# Minibinder mutations against a four helix bundle protein from Bacteroidota

Target sequence: MTEKELKARTKSIAIAVARLAIKLSSNKINNTYIGQILRSSASMGANYRAACRAKSTKDFIYKLQVVEEETDETMYFLELLAEFNENHRVEMRNIYKDSELILKIIVSSIKTSQKKEDITISRQSKIKNLKSKKSE

Starting binder sequence: MSSSSERLQALRDEAEEARAALREILKERVGEEAVERFLGDGGGLDSFFKESIDSEEQLEVLIEFLDIMIEVLLQ

Computed backbone of the complex, before any changes:
Amino acid sequence: MTEKELKARTKSIAIAVARLAIKLSSNKINNTYIGQILRSSASMGANYRAACRAKSTKDFIYKLQVVEEETDETMYFLELLAEFNENHRVEMRNIYKDSELILKIIVSSIKTSQKKEDITISRQSKIKNLKSKKSE
Amino acid sequence: MSSSSERLQALRDEAEEARAALREILKERVGEEAVERFLGDGGGLDSFFKESIDSEEQLEVLIEFLDIMIEVLLQ
Repeated sequence: MTEKELKARTKSIAIAVARLAIKLSSNKINNTYIGQILRSSASMGANYRAACRAKSTKDFIYKLQVVEEETDETMYFLELLAEFNENHRVEMRNIYKDSELILKIIVSSIKTSQKKEDITISRQSKIKNLKSKKSE
Repeated sequence: MSSSSERLQALRDEAEEARAALREILKERVGEEAVERFLGDGGGLDSFFKESIDSEEQLEVLIEFLDIMIEVLLQ
């Protein structure tokens, strides 16, 4: 999945959550969870876009970890809302499945980036050790 | 004054403009109860606003989301 596709999919999740929020009945439980999920779903896309602009591998990994956290939170509040809104469970499940796909891709991207960062650090450490021995 | 302080205030102003636009569109397309539900004290977006007010990054997220909600309602 490309960056362009992932940007579009995270925005689509935020749109789907906004549409869901408008439909849910107004009560204290729903209104509390709606506030949380509106923020977390918006933050998924924003932080993914920030990750795409990262200036270092470390910064990229950090921003993707924020996306992972916000995606988990979005999924968690969908689970909570589903317990109290039986008539919207199909719509919530669809958003949940889309969010779960995003989560899997983000986790995979983090692992790949951490592996590359570990290899780079190991090579730099070996070069430093060679320089230190040579100047001795 | 730092340009950072000016940027923060500009983003606050932009967020308030988007909030005002969303208020009118919610009233027109959904109803006055929806205005209170989302934008009122303790409403669904109220904590989002309060948590964002001192962060440029969070205000940018909030503004983008307010624009998304406006787009959804105007379709």

All structures and binding changes described here were predicted by computer, and none was measured in the lab.

## I68->S

Swapping in I68->S gave a weaker predicted binder. In the binder's fourth helix, I68 had rested against target K11 and I15. Serine still touched I15 and hydrogen-bonded to K11, but binder L45 and V61 lost their hold on target L38 and A42, and the salt bridges were rearranged. A small polar side chain probably could not replace the nonpolar surface of isoleucine. The starting design remained the parent sequence.

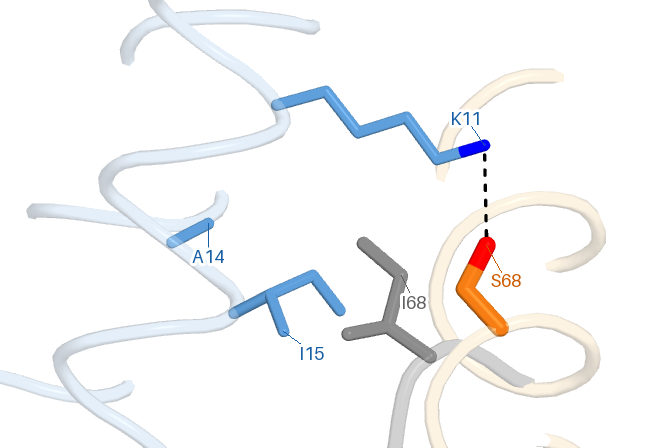
I68->S beside target K11, A14 and I15, with the old side chain in gray, the new one in orange and target residues in blue. Throughout, dashed lines are the polar contacts of just the one model drawn; the text goes by what most predictions agree on, which may be fewer bonds.

## F38->Y

With F38->Y under evaluation, the model predicted looser binding than for the parent sequence. F38, in the binder's second helix, had packed against target A21 and L38. Tyrosine kept L38 but traded A21 for I34, while binder M69 came away from target I22. The added hydroxyl may have been a poor fit for this nonpolar patch.

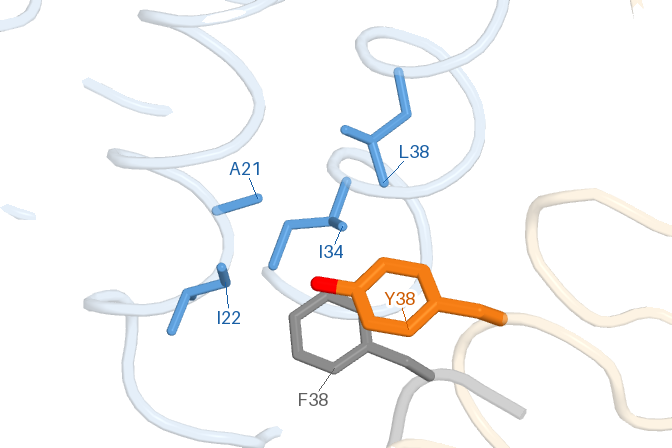
F38->Y with target A21, I22, I34 and L38.

## R29->K

The outcome of R29->K was no real change in predicted binding. Neither side chain made a lasting contact with the target from this position in the binder's first helix, and the positive charge was preserved. The mutation was not kept.

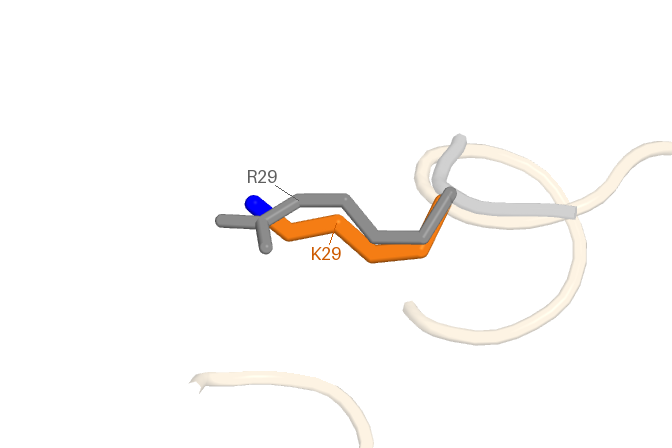
R29->K, with no target residue near enough to be shown.

## E51->D

Swapping in E51->D left the binder weaker in the prediction. E51, in the binder's third helix, had only grazed target R39, and the shorter aspartate had no stable contact. Binder E64 gained a salt bridge to target R49, but binder V61, F65 and M69 lost their packing against target A42, A18 and I22, respectively. The contacts did not show why so small a mutation disturbed the fourth helix.

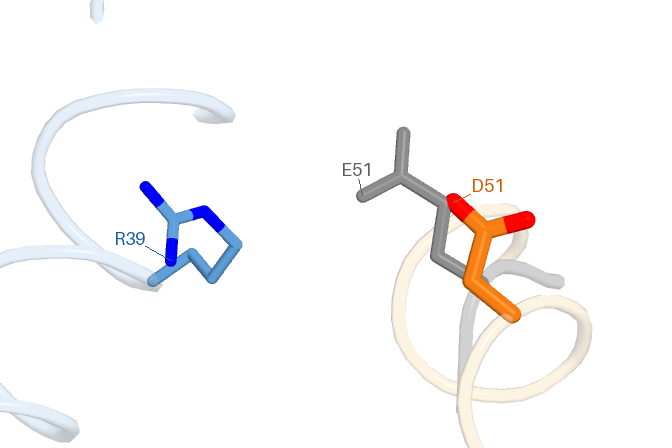
E51->D near target R39.

## F48->Y

When F48->Y was evaluated, the mutant was predicted to bind far more loosely than the parent sequence. F48, in the binder's third helix, had lain against target R39 and A42. The mutant could not be placed reliably on the target, so there were no new contacts to compare. The hydroxyl may have been hard to accommodate in this particular design, but that remained a guess.

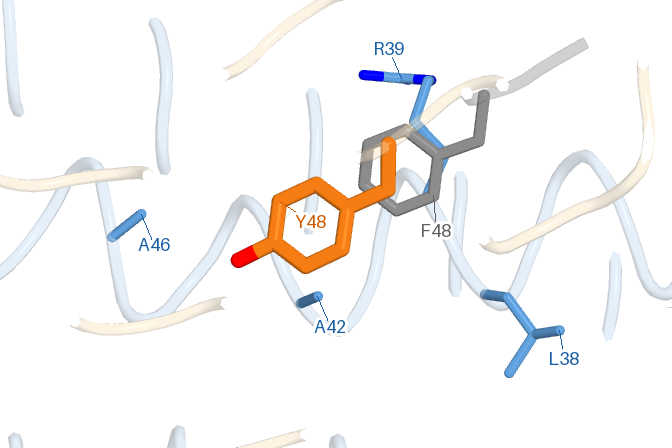
F48->Y with target L38, R39, A42 and A46.

## G44->I

The outcome of G44->I was a large gain in predicted binding. G44, in the loop between the binder's second and third helices, had only brushed target G35 and L38. Isoleucine packed against target N31 and I34, probably covering surface that glycine, with no side chain, had left open.

The rest of the interface adjusted as well. Binder R37 gained a hydrogen bond to target S26, binder E71 formed a salt bridge with target K11, and binder V72 met target I15. Meanwhile, binder F38 and L45 let go of target L38, and binder V61 left target A46. This mutant became the parent sequence.

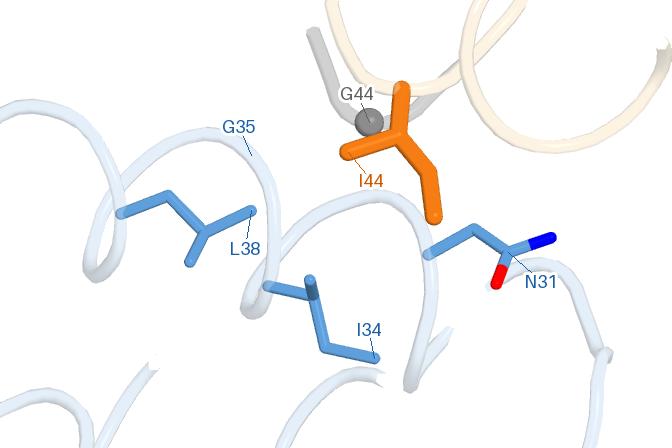
G44->I with target N31, I34, G35 and L38.

## F65->A

Swapping in F65->A produced a stronger predicted binder. The ring of F65, in the binder's fourth helix, had packed on target L38 and A42, which alanine hardly reached. However, binder V61 now packed on target R39, and binder E64 on target A42. Removing the bulky ring may have let the helix settle more comfortably against the target. The mutation was kept, making G44->I + F65->A the parent sequence.

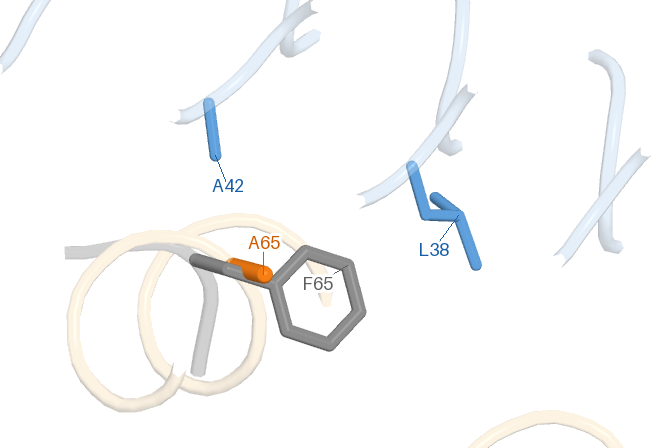
F65->A facing target L38 and A42.

## F48->M

With F48->M under evaluation, predicted binding was about as tight as for the parent sequence. Methionine lay against target R39 just as phenylalanine had, suggesting that this contact did not need an aromatic ring. Target A42 exchanged binder V61 for binder I68 as a partner, and binder E64 formed a salt bridge with target R49. The parent sequence kept F48.

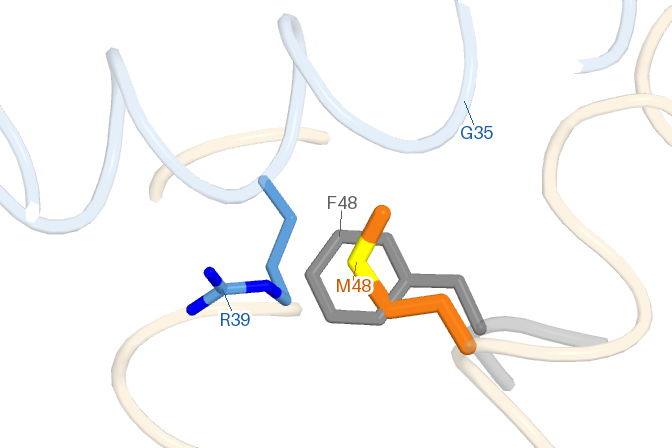
F48->M with target G35 and R39.

## I44->E

The outcome of I44->E was a loss of predicted binding. Glutamate still packed against target N31 and I34, but binder R37 lost its hydrogen bonds to target N31 and the backbone of S25, and binder F38 left target A21. A charged group beside the nonpolar I34 probably unsettled this end of the interface, so reaching the same residues was not enough. I44 was retained.

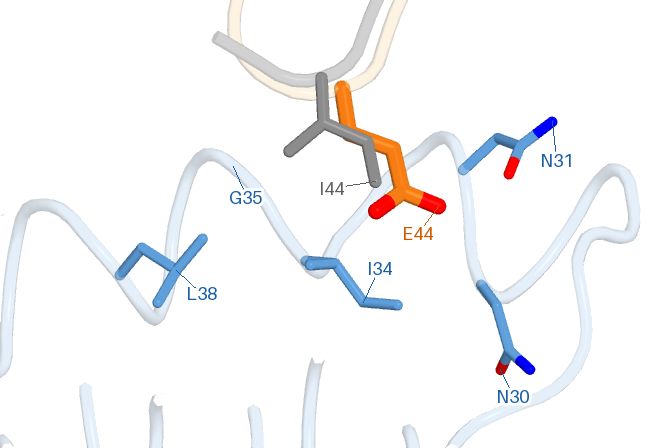
I44->E with target N30, N31, I34, G35 and L38.

## F38->R

Swapping in F38->R made for a much weaker predicted binder. Phenylalanine had packed on target A21, whereas arginine only skimmed target I22. The neighboring binder R37 lost its hydrogen bonds to the backbone of target L24 and S25, along with its packing on S26. New contacts formed between the binder's G42 backbone and target N31, binder I44 and target L24, and binder F48 and target L38. These suggested a shifted pose, perhaps because the nonpolar patch could not accommodate a charge.

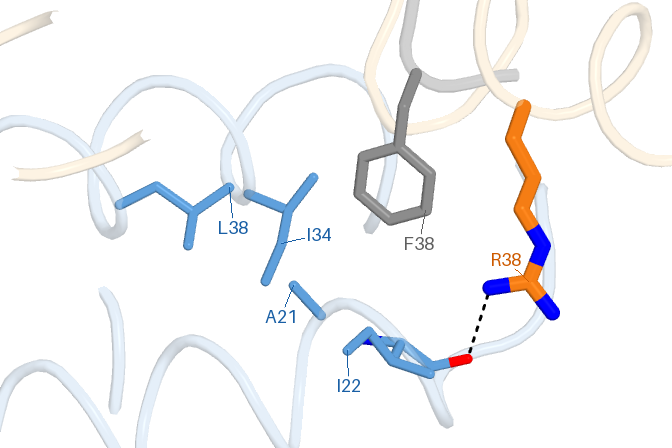
F38->R with target A21, I22, I34 and L38.

## E57->Y

When E57->Y was evaluated, the mutant matched the parent sequence in predicted binding. E57, in the binder's fourth helix, had been in only faint contact with target N47. Tyrosine packed on N47 and hydrogen-bonded to both it and target S43. Binder E64 also paired with target R49, and binder I68 replaced V61 against target A42. The new hydrogen bonds may only have replaced ones these polar groups could make with water. The mutation was not carried forward.

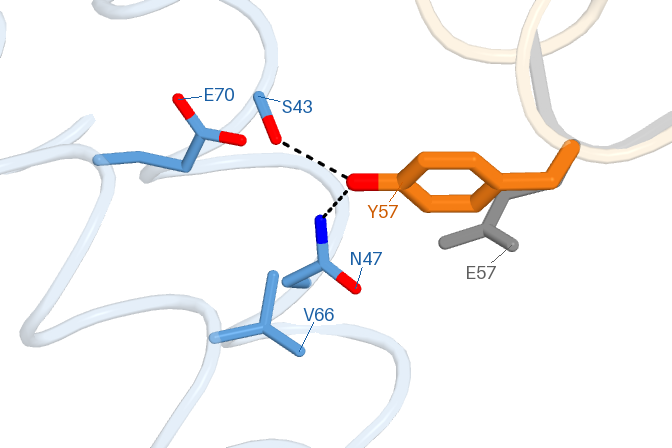
E57->Y with target S43, N47, V66 and E70.

## F48->L

The outcome of F48->L was essentially unchanged predicted binding. Leucine preserved the packing on target R39, and target A42 again met binder I68 in place of V61. As with methionine, a sizeable nonpolar side chain seemed enough to lie along the arginine. The parent sequence stayed as it was.

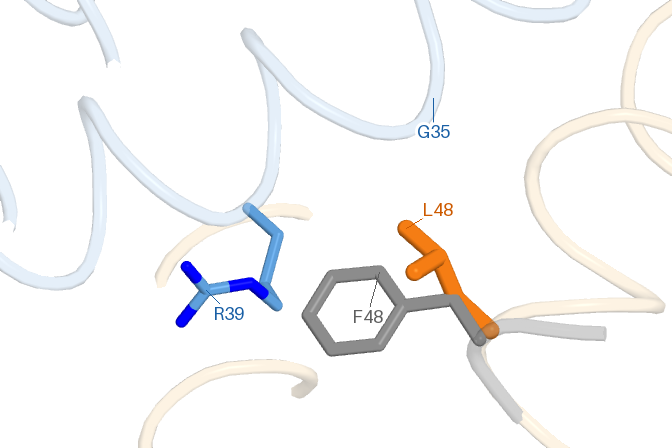
F48->L with target G35 and R39.

## F38->K

Swapping in F38->K weakened predicted binding sharply. Lysine gave up the packing on target A21 and made only glancing contact with target I22 and L24. As in the arginine mutant, binder R37 lost its grip on the target loop from L24 to S26, and the binder's G42 backbone hydrogen-bonded to target N31. Binder F48 gained a contact with target G35. Together, the tyrosine, arginine and lysine mutants suggested that position 38 needed a nonpolar side chain, and that a positive charge was especially disruptive.

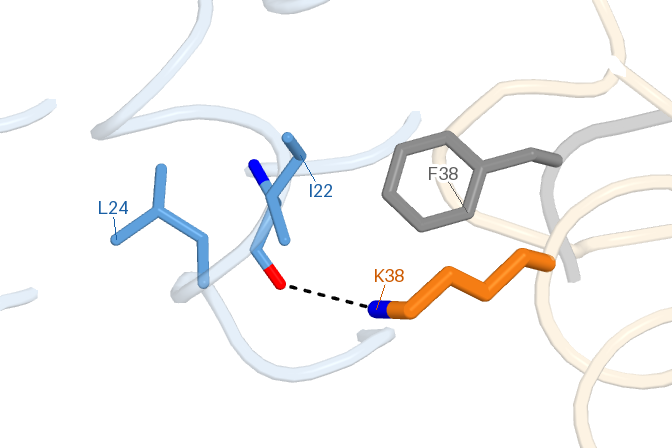
F38->K with target I22 and L24, showing the old binder superimposed on the new pose.

## M69->Y

With M69->Y under evaluation, the prediction was looser binding than for the parent sequence. From the binder's fourth helix, M69 had reached both target I22 and L38, but tyrosine kept only I22. The flexible methionine probably fitted between these nonpolar residues in a way that a rigid ring could not. M69 was retained.

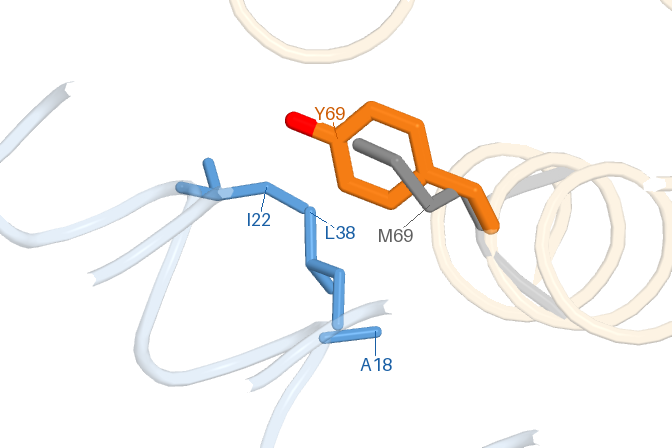
M69->Y with target A18, I22 and L38.

## A21->E

The outcome of A21->E was no appreciable shift in predicted binding. Binder position 21, in the first helix, had no persistent contact with the target as either alanine or glutamate, so the added charge apparently had nothing to act on. The mutation was not adopted.

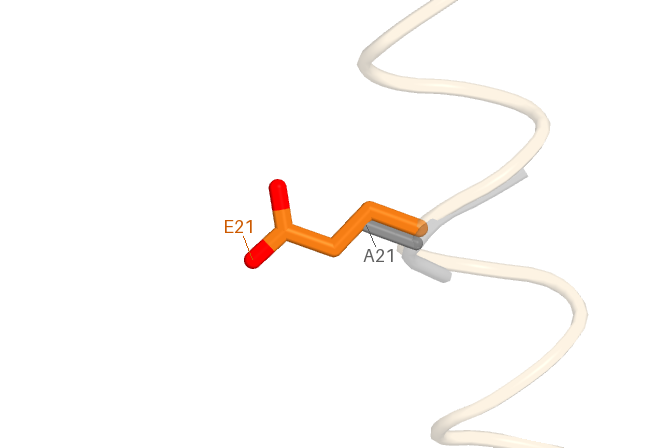
Binder mutation A21->E, with no target residue close enough to appear.

## I68->R

Swapping in I68->R gave a mutant predicted to bind much like the parent sequence. Arginine kept the isoleucine's packing on target A14 and I15 and also lay against target K11, bringing like charges together. Binder V72 gained a contact with target A18, and binder E64 a salt bridge with target R49. Unlike the short serine tried on the starting design, arginine has a long carbon stem that could plausibly stand in for isoleucine, while repulsion from K11 may have offset any benefit. I68 stayed.

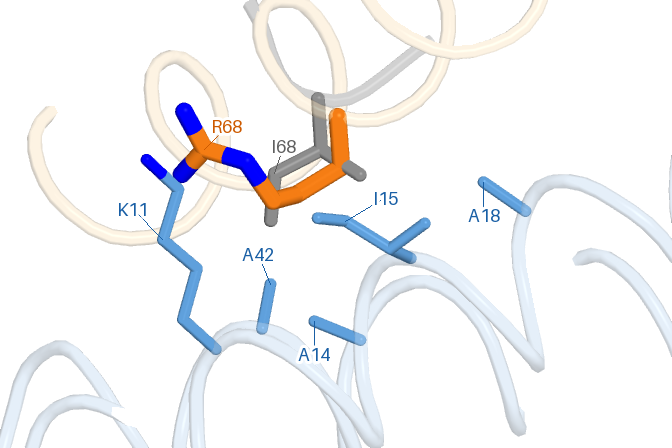
I68->R with target K11, A14, I15, A18 and A42.

## F48->Y on G44->I + F65->A

When F48->Y was evaluated on this parent sequence, predicted binding was about as tight as before. Tyrosine packed on target R39 as phenylalanine had, and binder I68 gained a contact with target A42. The same mutation had caused a large predicted loss in the starting design, so its effect appeared to depend on the surrounding sequence. G44->I and F65->A had both been added since, and neither alone could be credited with the tolerance. The parent sequence kept F48.

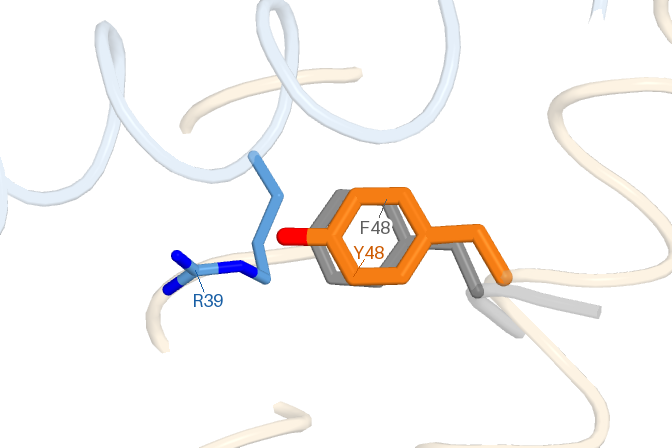
F48->Y beside target R39.

## Final design

The best design overall was G44->I + F65->A. It was predicted to bind far better than the starting design, and its interface was modelled with confidence.

Final binder sequence: MSSSSERLQALRDEAEEARAALREILKERVGEEAVERFLGDGGILDSFFKESIDSEEQLEVLIEALDIMIEVLLQ

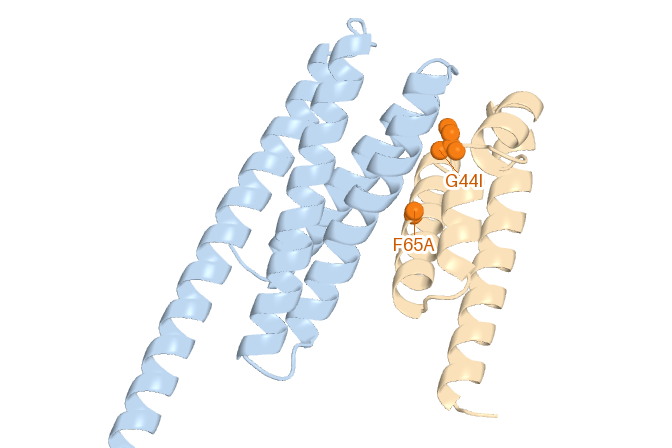
The whole final complex, with the target in pale blue, the binder in pale orange and the side chains that differ from the start as orange spheres.

## What the predictions favored for this target

The predictions favored nonpolar side chains over the target's helical face, with polar contacts around them. At one end, binder I44 covered target N31 and I34, and binder F38 sat on target A21. Beside them, binder R37 hydrogen-bonded to target N31 and the backbone of L24 and S25. R37 was never mutated, but it lost hydrogen bonds whenever a charge was put at position 38 or 44.

Along the binder's fourth helix, the flexible M69 spanned target I22 and L38, and a small alanine was preferred to phenylalanine at position 65. Position 68 seemed to need enough hydrocarbon to cover target A14 and I15, which isoleucine and arginine both supplied. Binder V61, E64, V72 and L73 completed the packing, while binder E71 and Q75 made polar contacts with target K11 and R19, though none of these was tested by mutation.

Binder position 48, against target R39, accepted phenylalanine, methionine, leucine or tyrosine once both retained mutations were present. The mutations at binder positions 21, 29 and 57 made little predicted difference. The changes to avoid, according to the predictions, were a hydroxyl or positive charge at binder position 38, glycine or glutamate at 44 and tyrosine at 69, along with serine at 68 and aspartate at 51, both tested only on the starting design.